User: What chemical problem does this site on an actinomycete FAD-dependent oxidoreductase pose for a nanobody?

Expert: It is a stretch of strands and loops studded with arginines, with valines and tyrosines between them. A binder must accommodate both the positive charges and the nonpolar surface around them. All structures and binding effects here are computed, not measured.

User: These are the sequences, each numbered sequentially, without an antibody numbering scheme.

Target: MVATGARLPAPWTGLVSGVRGEVLRLRSDDPPRRTVRGWVGGEAVYLVPRGDGRVVLGATSEAHAAPPVLTGGGTLRLLAAARAVWPALDRAELVEGTARDRPATADGLPLVGPSGVPGVVLAAGHYRHGVLLAPLTARLVADHLETGHVDPAVDPRRTTQGAP

Starting nanobody: QVQLAETGGGLVQPGGARTLSCAASESVSDFLAMGWYRQAPGKPRELVAEITDLGTLTYGDSLKGRFTISRDNAANTVNLQMNNLAPEDTALYYCNAEDLGRGGLVDYWGQGTQVTVSS

Structure prediction before any mutation:
């Protein structure tokens, strides 16, 4: 069984990709009192008040090939969206920025089942839900090993065959 | 779904100390932030303490340095050490975890653990 984060070894390198999320933490003397959801350039942006003037601003969502870092472009897009949605944030302190990669498949579902290599079963692409999905993943792997059954929703071959 | 479980609540004498612990169904280092909030009857929920994935700490203004948050990766918990407790600290204490979801930022909350400081 091959179970990894956002990066799979060959020959499965392309089945799971990283999706970069970038988040900024601000401190404002005039924060929104409730979560504000905005749409800027076709992307959702959230301003989440945390008390004491703190506001969490996020998130970017980008496919990428490089390690997750906070980028100038992502920071610019987030701050521009924040200012458009809540102008008072133009004067907020920028306290911290973070970036995380999460494993993702093309359809957002995990890969649990046959790898295309005899004797190797994939269990990957559990987008940050890995621990909560572990009992289900174990059941799906066990069912496959015992019966050959593969749940179509998680079949690793669903992404490489062009089906539908 | 992420599960958060708080332990360590109960009845405490004024001036006493208590440690709250939050166990998570995912690694506690995998969230953007984890923290503790509290809600007393008739009051809004307020921040007690937060620790980000970079280790940045934030404390609520009303706590005056009496509380300390820490992350224990070996035990997979986020802990709140509370010292010199007073009746105004009586509240339901919630563990929170912040992460990225498919549609944006997501908060996960525990069921809460009651801390009661008798007077």
């Amino acid at each position: 069984m091959v179970a990894t984060g956002a990066r799979l070894p060959a020959p499965w390198t392309g089945l799971v990709s990283g999706v970069r999320g970038e988040v900024l933490r601000l401190r404002s003397d005039d924060p929104p009192r409730r979560t504000v959801r905005g749409w800027v350039g076709g992307e959702a942006v959230y301003l989440v008040p945390r008390g004491d003037g703190r506001v969490v601003l996020g998130a970017t969502s980008e496919a990428h090939a490089a390690p997750p870092v906070l980028t100038g472009g992502g920071t610019l897009r987030l701050l521009a969206a924040a200012r458009a949605v809540w102008p008072a944030l133009d004067r907020a302190e920028l306290v911290e920025g973070t970036a995380r990669d999460r494993p993702a498949t093309a359809d957002g579902l995990p890969l649990v089942g046959p790898s295309g290599v005899p004797g190797v079963v994939l269990a990957a692409g559990h987008y940050r839900h890995g621990v909560l999905l572990a009992p289900l993943t174990a059941r799906l792997v066990a069912d496959h090993l015992e019966t050959g059954h593969v749940d179509p929703a998680v079949d690793p071959r669903r992404t490489t065959q062009g089906a539908p | 779904q992420v599960q958060l479980a708080e332990t360590g609540g109960g009845l405490v004498q004024p001036g006493g100390a208590r440690t709250l612990s939050c166990a998570a169904s995912e690694s506690v280092s995998d969230f953007l932030a984890m923290g503790w909030y509290r809600q007393a009857p008739g009051k809004p929920r307020e921040l007690v303490a937060e620790i980000t994935d970079l280790g940045t700490l934030t404390y609520g203004d009303s706590l005056k340095g009496r509380f300390t948050i820490s992350r224990d990766n070996a035990a997979n918990t986020v802990n709140l050490q509370m010292n010199n407790l007073a009746p105004e600290d009586t509240a339901l204490y919630y563990c929170n975890a912040e992460d990225l979801g498919r549609g944006g930022l997501v908060d996960y909350w525990g069921q809460g653990t009651q801390v009661t400081v008798s007077s």

Each mutant is compared with the incumbent, the best design so far, and replacements always refer to the binder. What does Asp30Gln do?

Expert: Asp30, in CDR1, forms a salt bridge with target Arg100 and backbone hydrogen bonds with target Arg100 and Arg102. Predicted affinity falls, and the mutant has no reliable placement on the target. Losing the negative charge is a plausible cause.

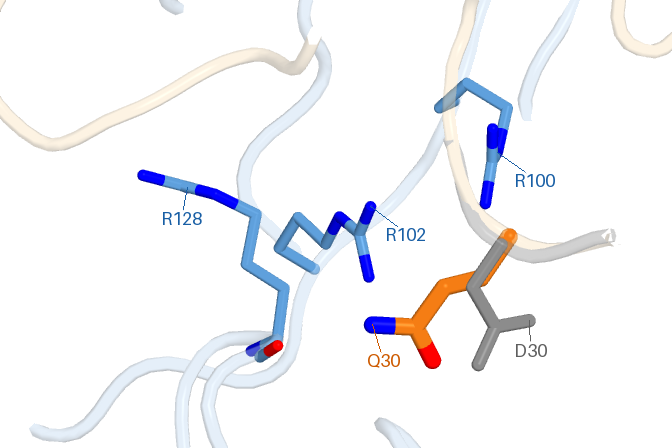
Asp30Gln overlaid on the earlier pose near target Arg100, Arg102 and Arg128, with the old side chain gray, the new one orange and target residues blue. Each close-up shows one of several predicted models, with close polar atoms joined by dashes; only those that persist from model to model count as bonds in the text.

User: And Glu98Trp?

Expert: Glu98, in CDR3, pairs with target Arg25 and Arg50 and rests against target Val56. The replacement is expected to hurt. No dependable pose emerges, but a bulky, neutral indole presumably cannot stand in for a carboxylate between arginines.

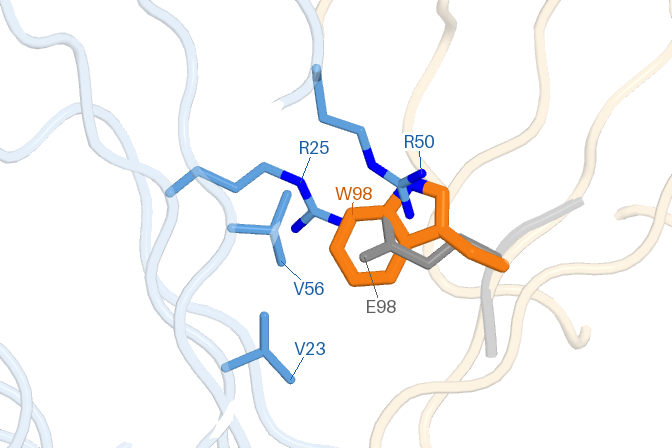
Glu98Trp overlaid on the earlier pose, with target Arg25, Arg50 and Val56.

User: What about Glu50Trp?

Expert: Glu50, in CDR2, has no consistent contact with the target. The mutant ranks worse, and its binding mode is uncertain. The contacts don't explain this, though added bulk or lost charge could matter.

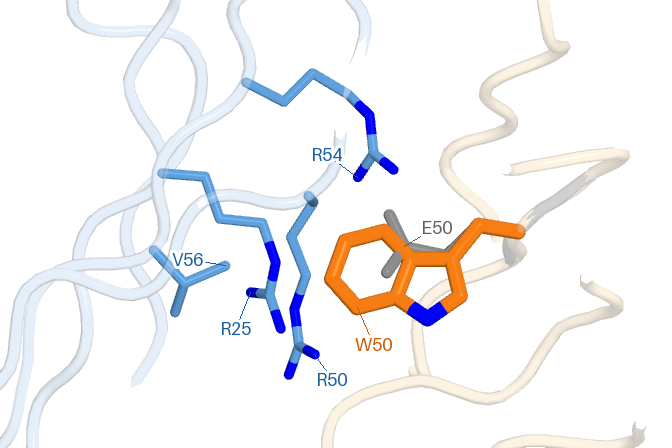
Glu50Trp overlaid on the earlier pose, with target Arg25, Arg50 and Arg54.

User: How does Leu100Phe fare?

Expert: Leu100, in CDR3, lies against target Gly21 and has a backbone hydrogen bond with target Arg128. Phenylalanine is predicted to diminish binding. With no trustworthy pose, I can only suggest that the ring is awkward for this version of the loop.

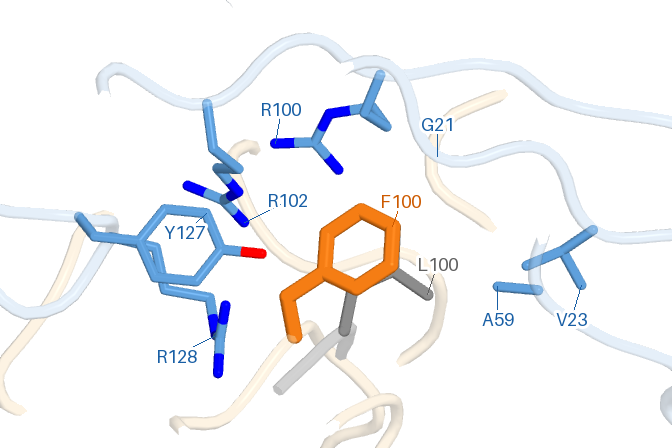
Leu100Phe overlaid on the earlier pose, with target Gly21, Val23 and Arg128.

User: What happens with Glu26Gln?

Expert: Glu26, in CDR1, leans on target Arg128 and hydrogen-bonds to the backbone of target His129. Predicted affinity drops, and the complex cannot be modelled with confidence. Glutamine is nearly the same size, which points to charge as the useful property.

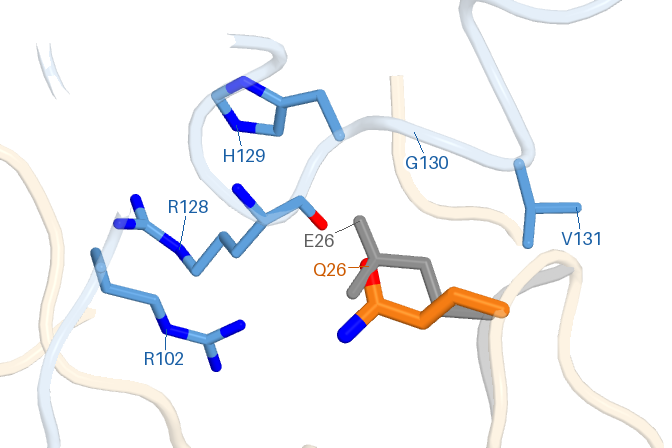
Glu26Gln overlaid on the earlier pose, with target Arg128 and His129.

User: And Asp53Thr + Arg102Lys + Leu105Lys?

Expert: Asp53, in CDR2, forms a salt bridge with target Arg100. In CDR3, binder Arg102 grazes target Gly108, Tyr127 and Arg128, while Leu105 sits on target Val56 and Gly58. The combination ranks worse and yields no convincing pose. It removes an acid and puts a positive charge on a nonpolar patch, but no single replacement can be blamed.

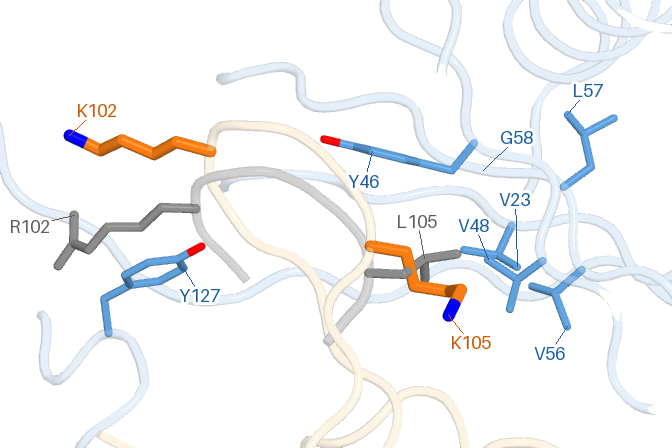
Leu105Lys and Arg102Lys, with target Val56, Gly58 and Tyr127.

User: What does Gly101Glu do?

Expert: Gly101, in CDR3, only brushes target Arg128. This replacement is predicted to boost binding, so the mutant becomes the incumbent. Glu101 lies along target Arg128 and forms a salt bridge with it. Binder Glu26 gains contact with target His129 and binder Asp53 with target Thr98, while binder Thr58 loses its packing on target Arg54. The benefit may come from the charge or from having a side chain that steadies the loop.

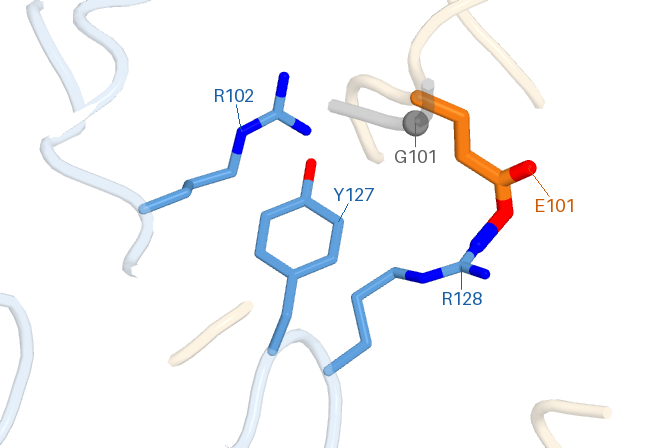
Gly101Glu, with target Arg102, Tyr127 and Arg128.

User: With Glu101 in place, what about Asp53Ser + Thr56Arg + Gly103Tyr?

Expert: Asp53 pairs with target Arg100 and hydrogen-bonds to target Thr98, but sits near the like-charged target Glu96. Thr56, also in CDR2, hydrogen-bonds to that glutamate, and Gly103, in CDR3, has a backbone hydrogen bond with target Tyr46. Predicted affinity rises, and all three carry forward.

Arg56 now lies against target Val95 and Glu96, while Ser53 and Tyr103 make only faint contact. Target Arg128 loses its salt bridge to binder Glu101 but gains one to binder Glu26, along with contacts to binder Asp30 and Phe31. Relieving repulsion near target Glu96 may contribute, though the credit belongs to the set.

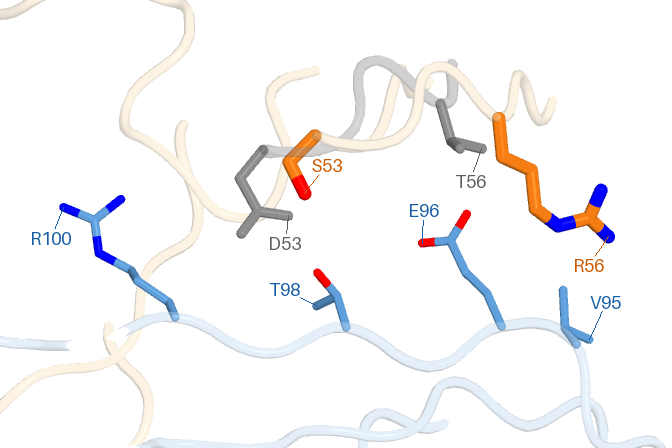
Asp53Ser and Thr56Arg, with target Val95, Glu96, Thr98 and Arg100.

User: How about Thr52Phe + Glu98Gln + Gly104Ile?

Expert: Thr52, in CDR2, touches target Arg25 and hydrogen-bonds to target Glu96. Glu98 bridges target Arg25 and Arg50, and Gly104, in CDR3, skims target Tyr46. This mutant ranks far worse. Phe52 keeps the packing but loses the hydrogen bond, Gln98 exchanges its salt bridges for a hydrogen bond to target Arg25, and Ile104 adds little contact. Neutralizing position 98 is a likely contributor, though it is not isolated here.

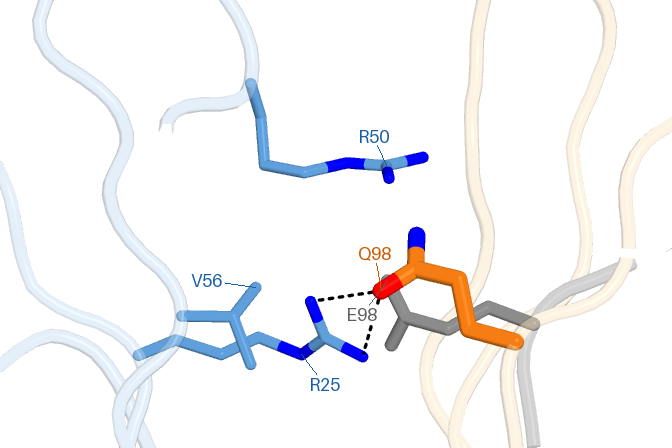
Glu98Gln, with target Arg25, Arg50 and Val56.

User: What does Asn96Asp change?

Expert: Asn96, at the base of CDR3, has marginal contact with target Arg50. Predicted affinity holds about level, and the incumbent stays. Asp96 does form a salt bridge with that arginine, but binder Glu98 already pairs with it, so another acid may be redundant.

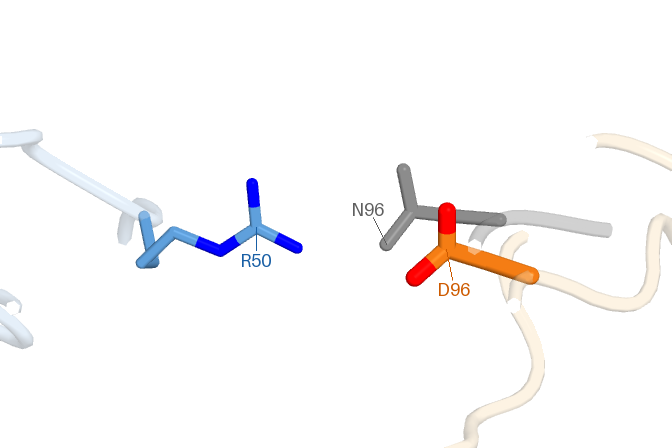
Asn96Asp, with target Arg50.

User: And Asp30Glu + Thr58Ile + Glu98Arg?

Expert: Asp30 now has backbone hydrogen bonds with target Arg100 and Arg128. Thr58, in CDR2, hardly reaches target Arg54, and Glu98 still pairs with target Arg25 and Arg50. Together the replacements are expected to hurt badly, and no credible pose results. Placing an arginine between arginines is the obvious suspect, although the other changes may share the blame.

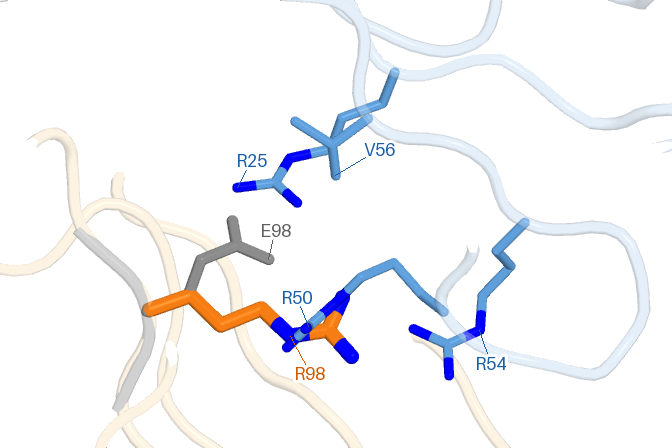
Glu98Arg overlaid on the earlier pose, with target Arg25, Arg50 and Arg54.

User: What about Glu101Arg?

Expert: At this stage Glu101 has a backbone hydrogen bond with target Arg102. The mutant ranks about the same and is not adopted. Arg101 scarcely touches that residue. Since reversing the charge makes so little difference, an acid seems unnecessary here in this design.

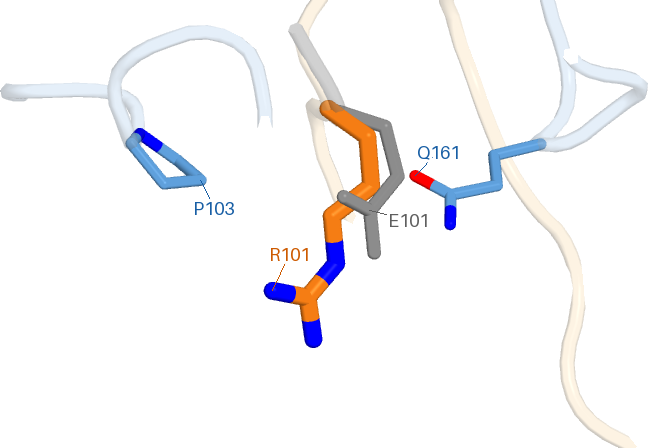
Glu101Arg, with the earlier binder overlaid on the new pose near target Pro103 and Gln161.

User: How does Arg102Ile fare?

Expert: Binder Arg102 makes glancing contact with the target's own Arg102. The replacement is expected to help, and it joins the incumbent. Ile102 packs against that target arginine, while binder Glu101 gains contact with target His129 and binder Tyr108 hydrogen-bonds to the backbone of target Arg128. Isoleucine probably removes repulsion while offering a nonpolar surface to the arginine's hydrocarbon stem.

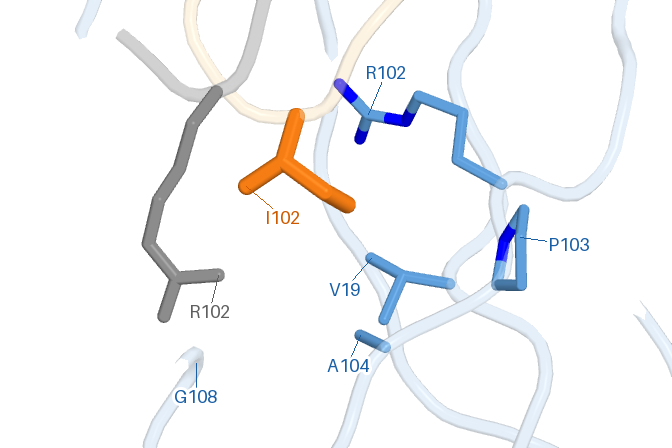
Arg102Ile, with target Val19, Arg102, Pro103 and Ala104.

User: What does Leu100Phe do in this background?

Expert: Leu100 now nestles among target Gly21, Val23, Ala59, Arg100 and Arg102. Predicted binding is essentially unchanged, so leucine stays. Phe100 touches the same residues. Binder Glu101 and Leu105 gain contacts with target Tyr46, but those that arrived with Ile102, at target His129 and Arg128, are lost. The contrast with the starting design suggests that tolerance for the ring depends on the surrounding residues.

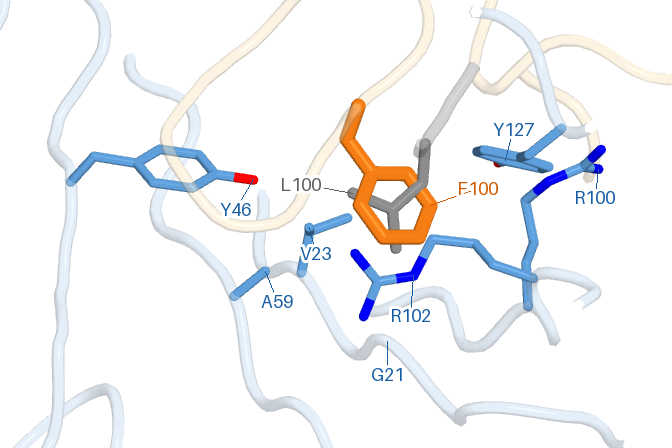
Leu100Phe, with target Gly21, Val23, Ala59, Arg100 and Arg102.

User: And Ser53Glu + Glu101Gly + Ile102Arg?

Expert: Ser53 lightly touches target Thr98. Glu101 rests on target Tyr127 and His129 and has a backbone hydrogen bond with target Arg102, against which Ile102 packs. The set is predicted to diminish binding. Glu53 gains a salt bridge with target Arg100 and a hydrogen bond to target Thr98, but the restored glycine and arginine make only slight contact. Undoing two favorable CDR3 replacements probably outweighs any gain in CDR2.

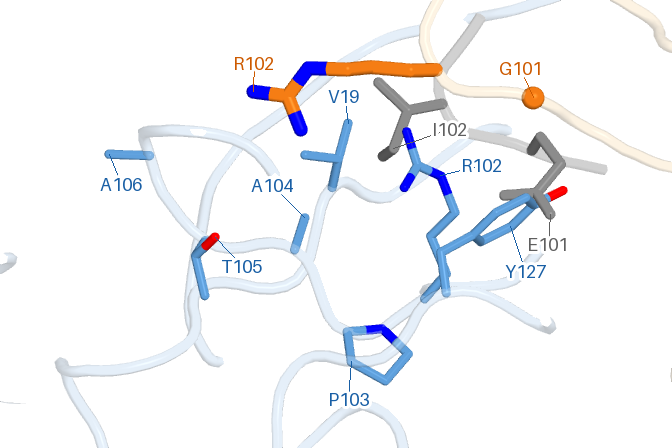
Ile102Arg and Glu101Gly, with target Arg102, Ala104 and Tyr127.

User: What about Tyr108His?

Expert: Tyr108, at the end of CDR3, lies against target Arg128 and hydrogen-bonds to its backbone. Predicted affinity barely moves, and tyrosine is retained. His108 has no steady contact, and the CDR1 contacts shift, with losses outnumbering gains. The tyrosine's interactions appear dispensable.

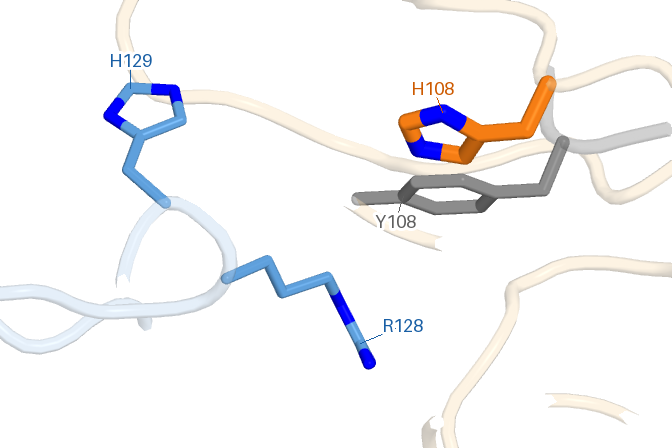
Tyr108His, with target Arg128 and His129.

User: Which design is best overall?

Expert: The one carrying Asp53Ser + Thr56Arg + Gly101Glu + Arg102Ile + Gly103Tyr. It ranks far better than the start, with moderate confidence in its predicted interface.

Final nanobody: QVQLAETGGGLVQPGGARTLSCAASESVSDFLAMGWYRQAPGKPRELVAEITSLGRLTYGDSLKGRFTISRDNAANTVNLQMNNLAPEDTALYYCNAEDLEIYGLVDYWGQGTQVTVSS

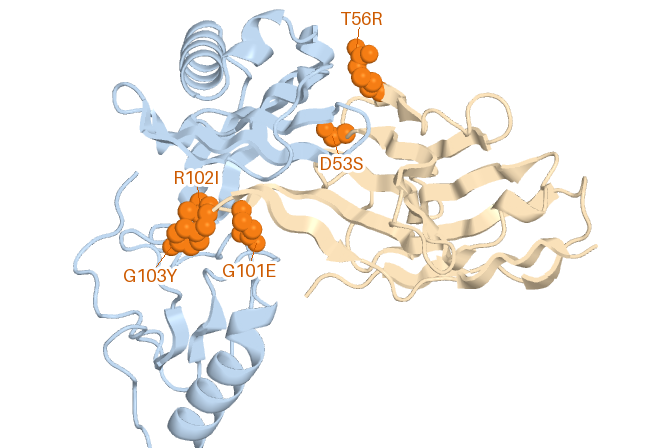
The whole final complex, with the target pale blue, the binder pale orange and the side chains that differ from the start as orange spheres.

User: So what does this target want from a binder?

Expert: The predictions favor well-placed acids facing its arginines. Binder Glu98, between target Arg25 and Arg50, has the most evidence, since every mutant that replaces it ranks worse. They also favor keeping binder Glu26 by target Arg128, Asp30 by target Arg100, and Glu50, which pairs with target Arg54 in the final model. Binder Asp99 and Asp107 form salt bridges too, but are never varied.

Between the charges, the models favor nonpolar packing: binder Leu100 around target Gly21, Val23 and Ala59, Leu105 on target Val48 and Val56, and Ile102 against target Arg102. Binder position 101 seems to prefer a long side chain to glycine, with charge secondary. Near the acidic target Glu96, binder Ser53 and Arg56 are favored as part of a set with Tyr103.

The predictions argue against neutralizing the key acids, putting tryptophan at binder positions 50 or 98, or leaving arginine at binder position 102. They also caution against adding acids indiscriminately, because a new salt bridge to an arginine that already has a partner may bring no gain.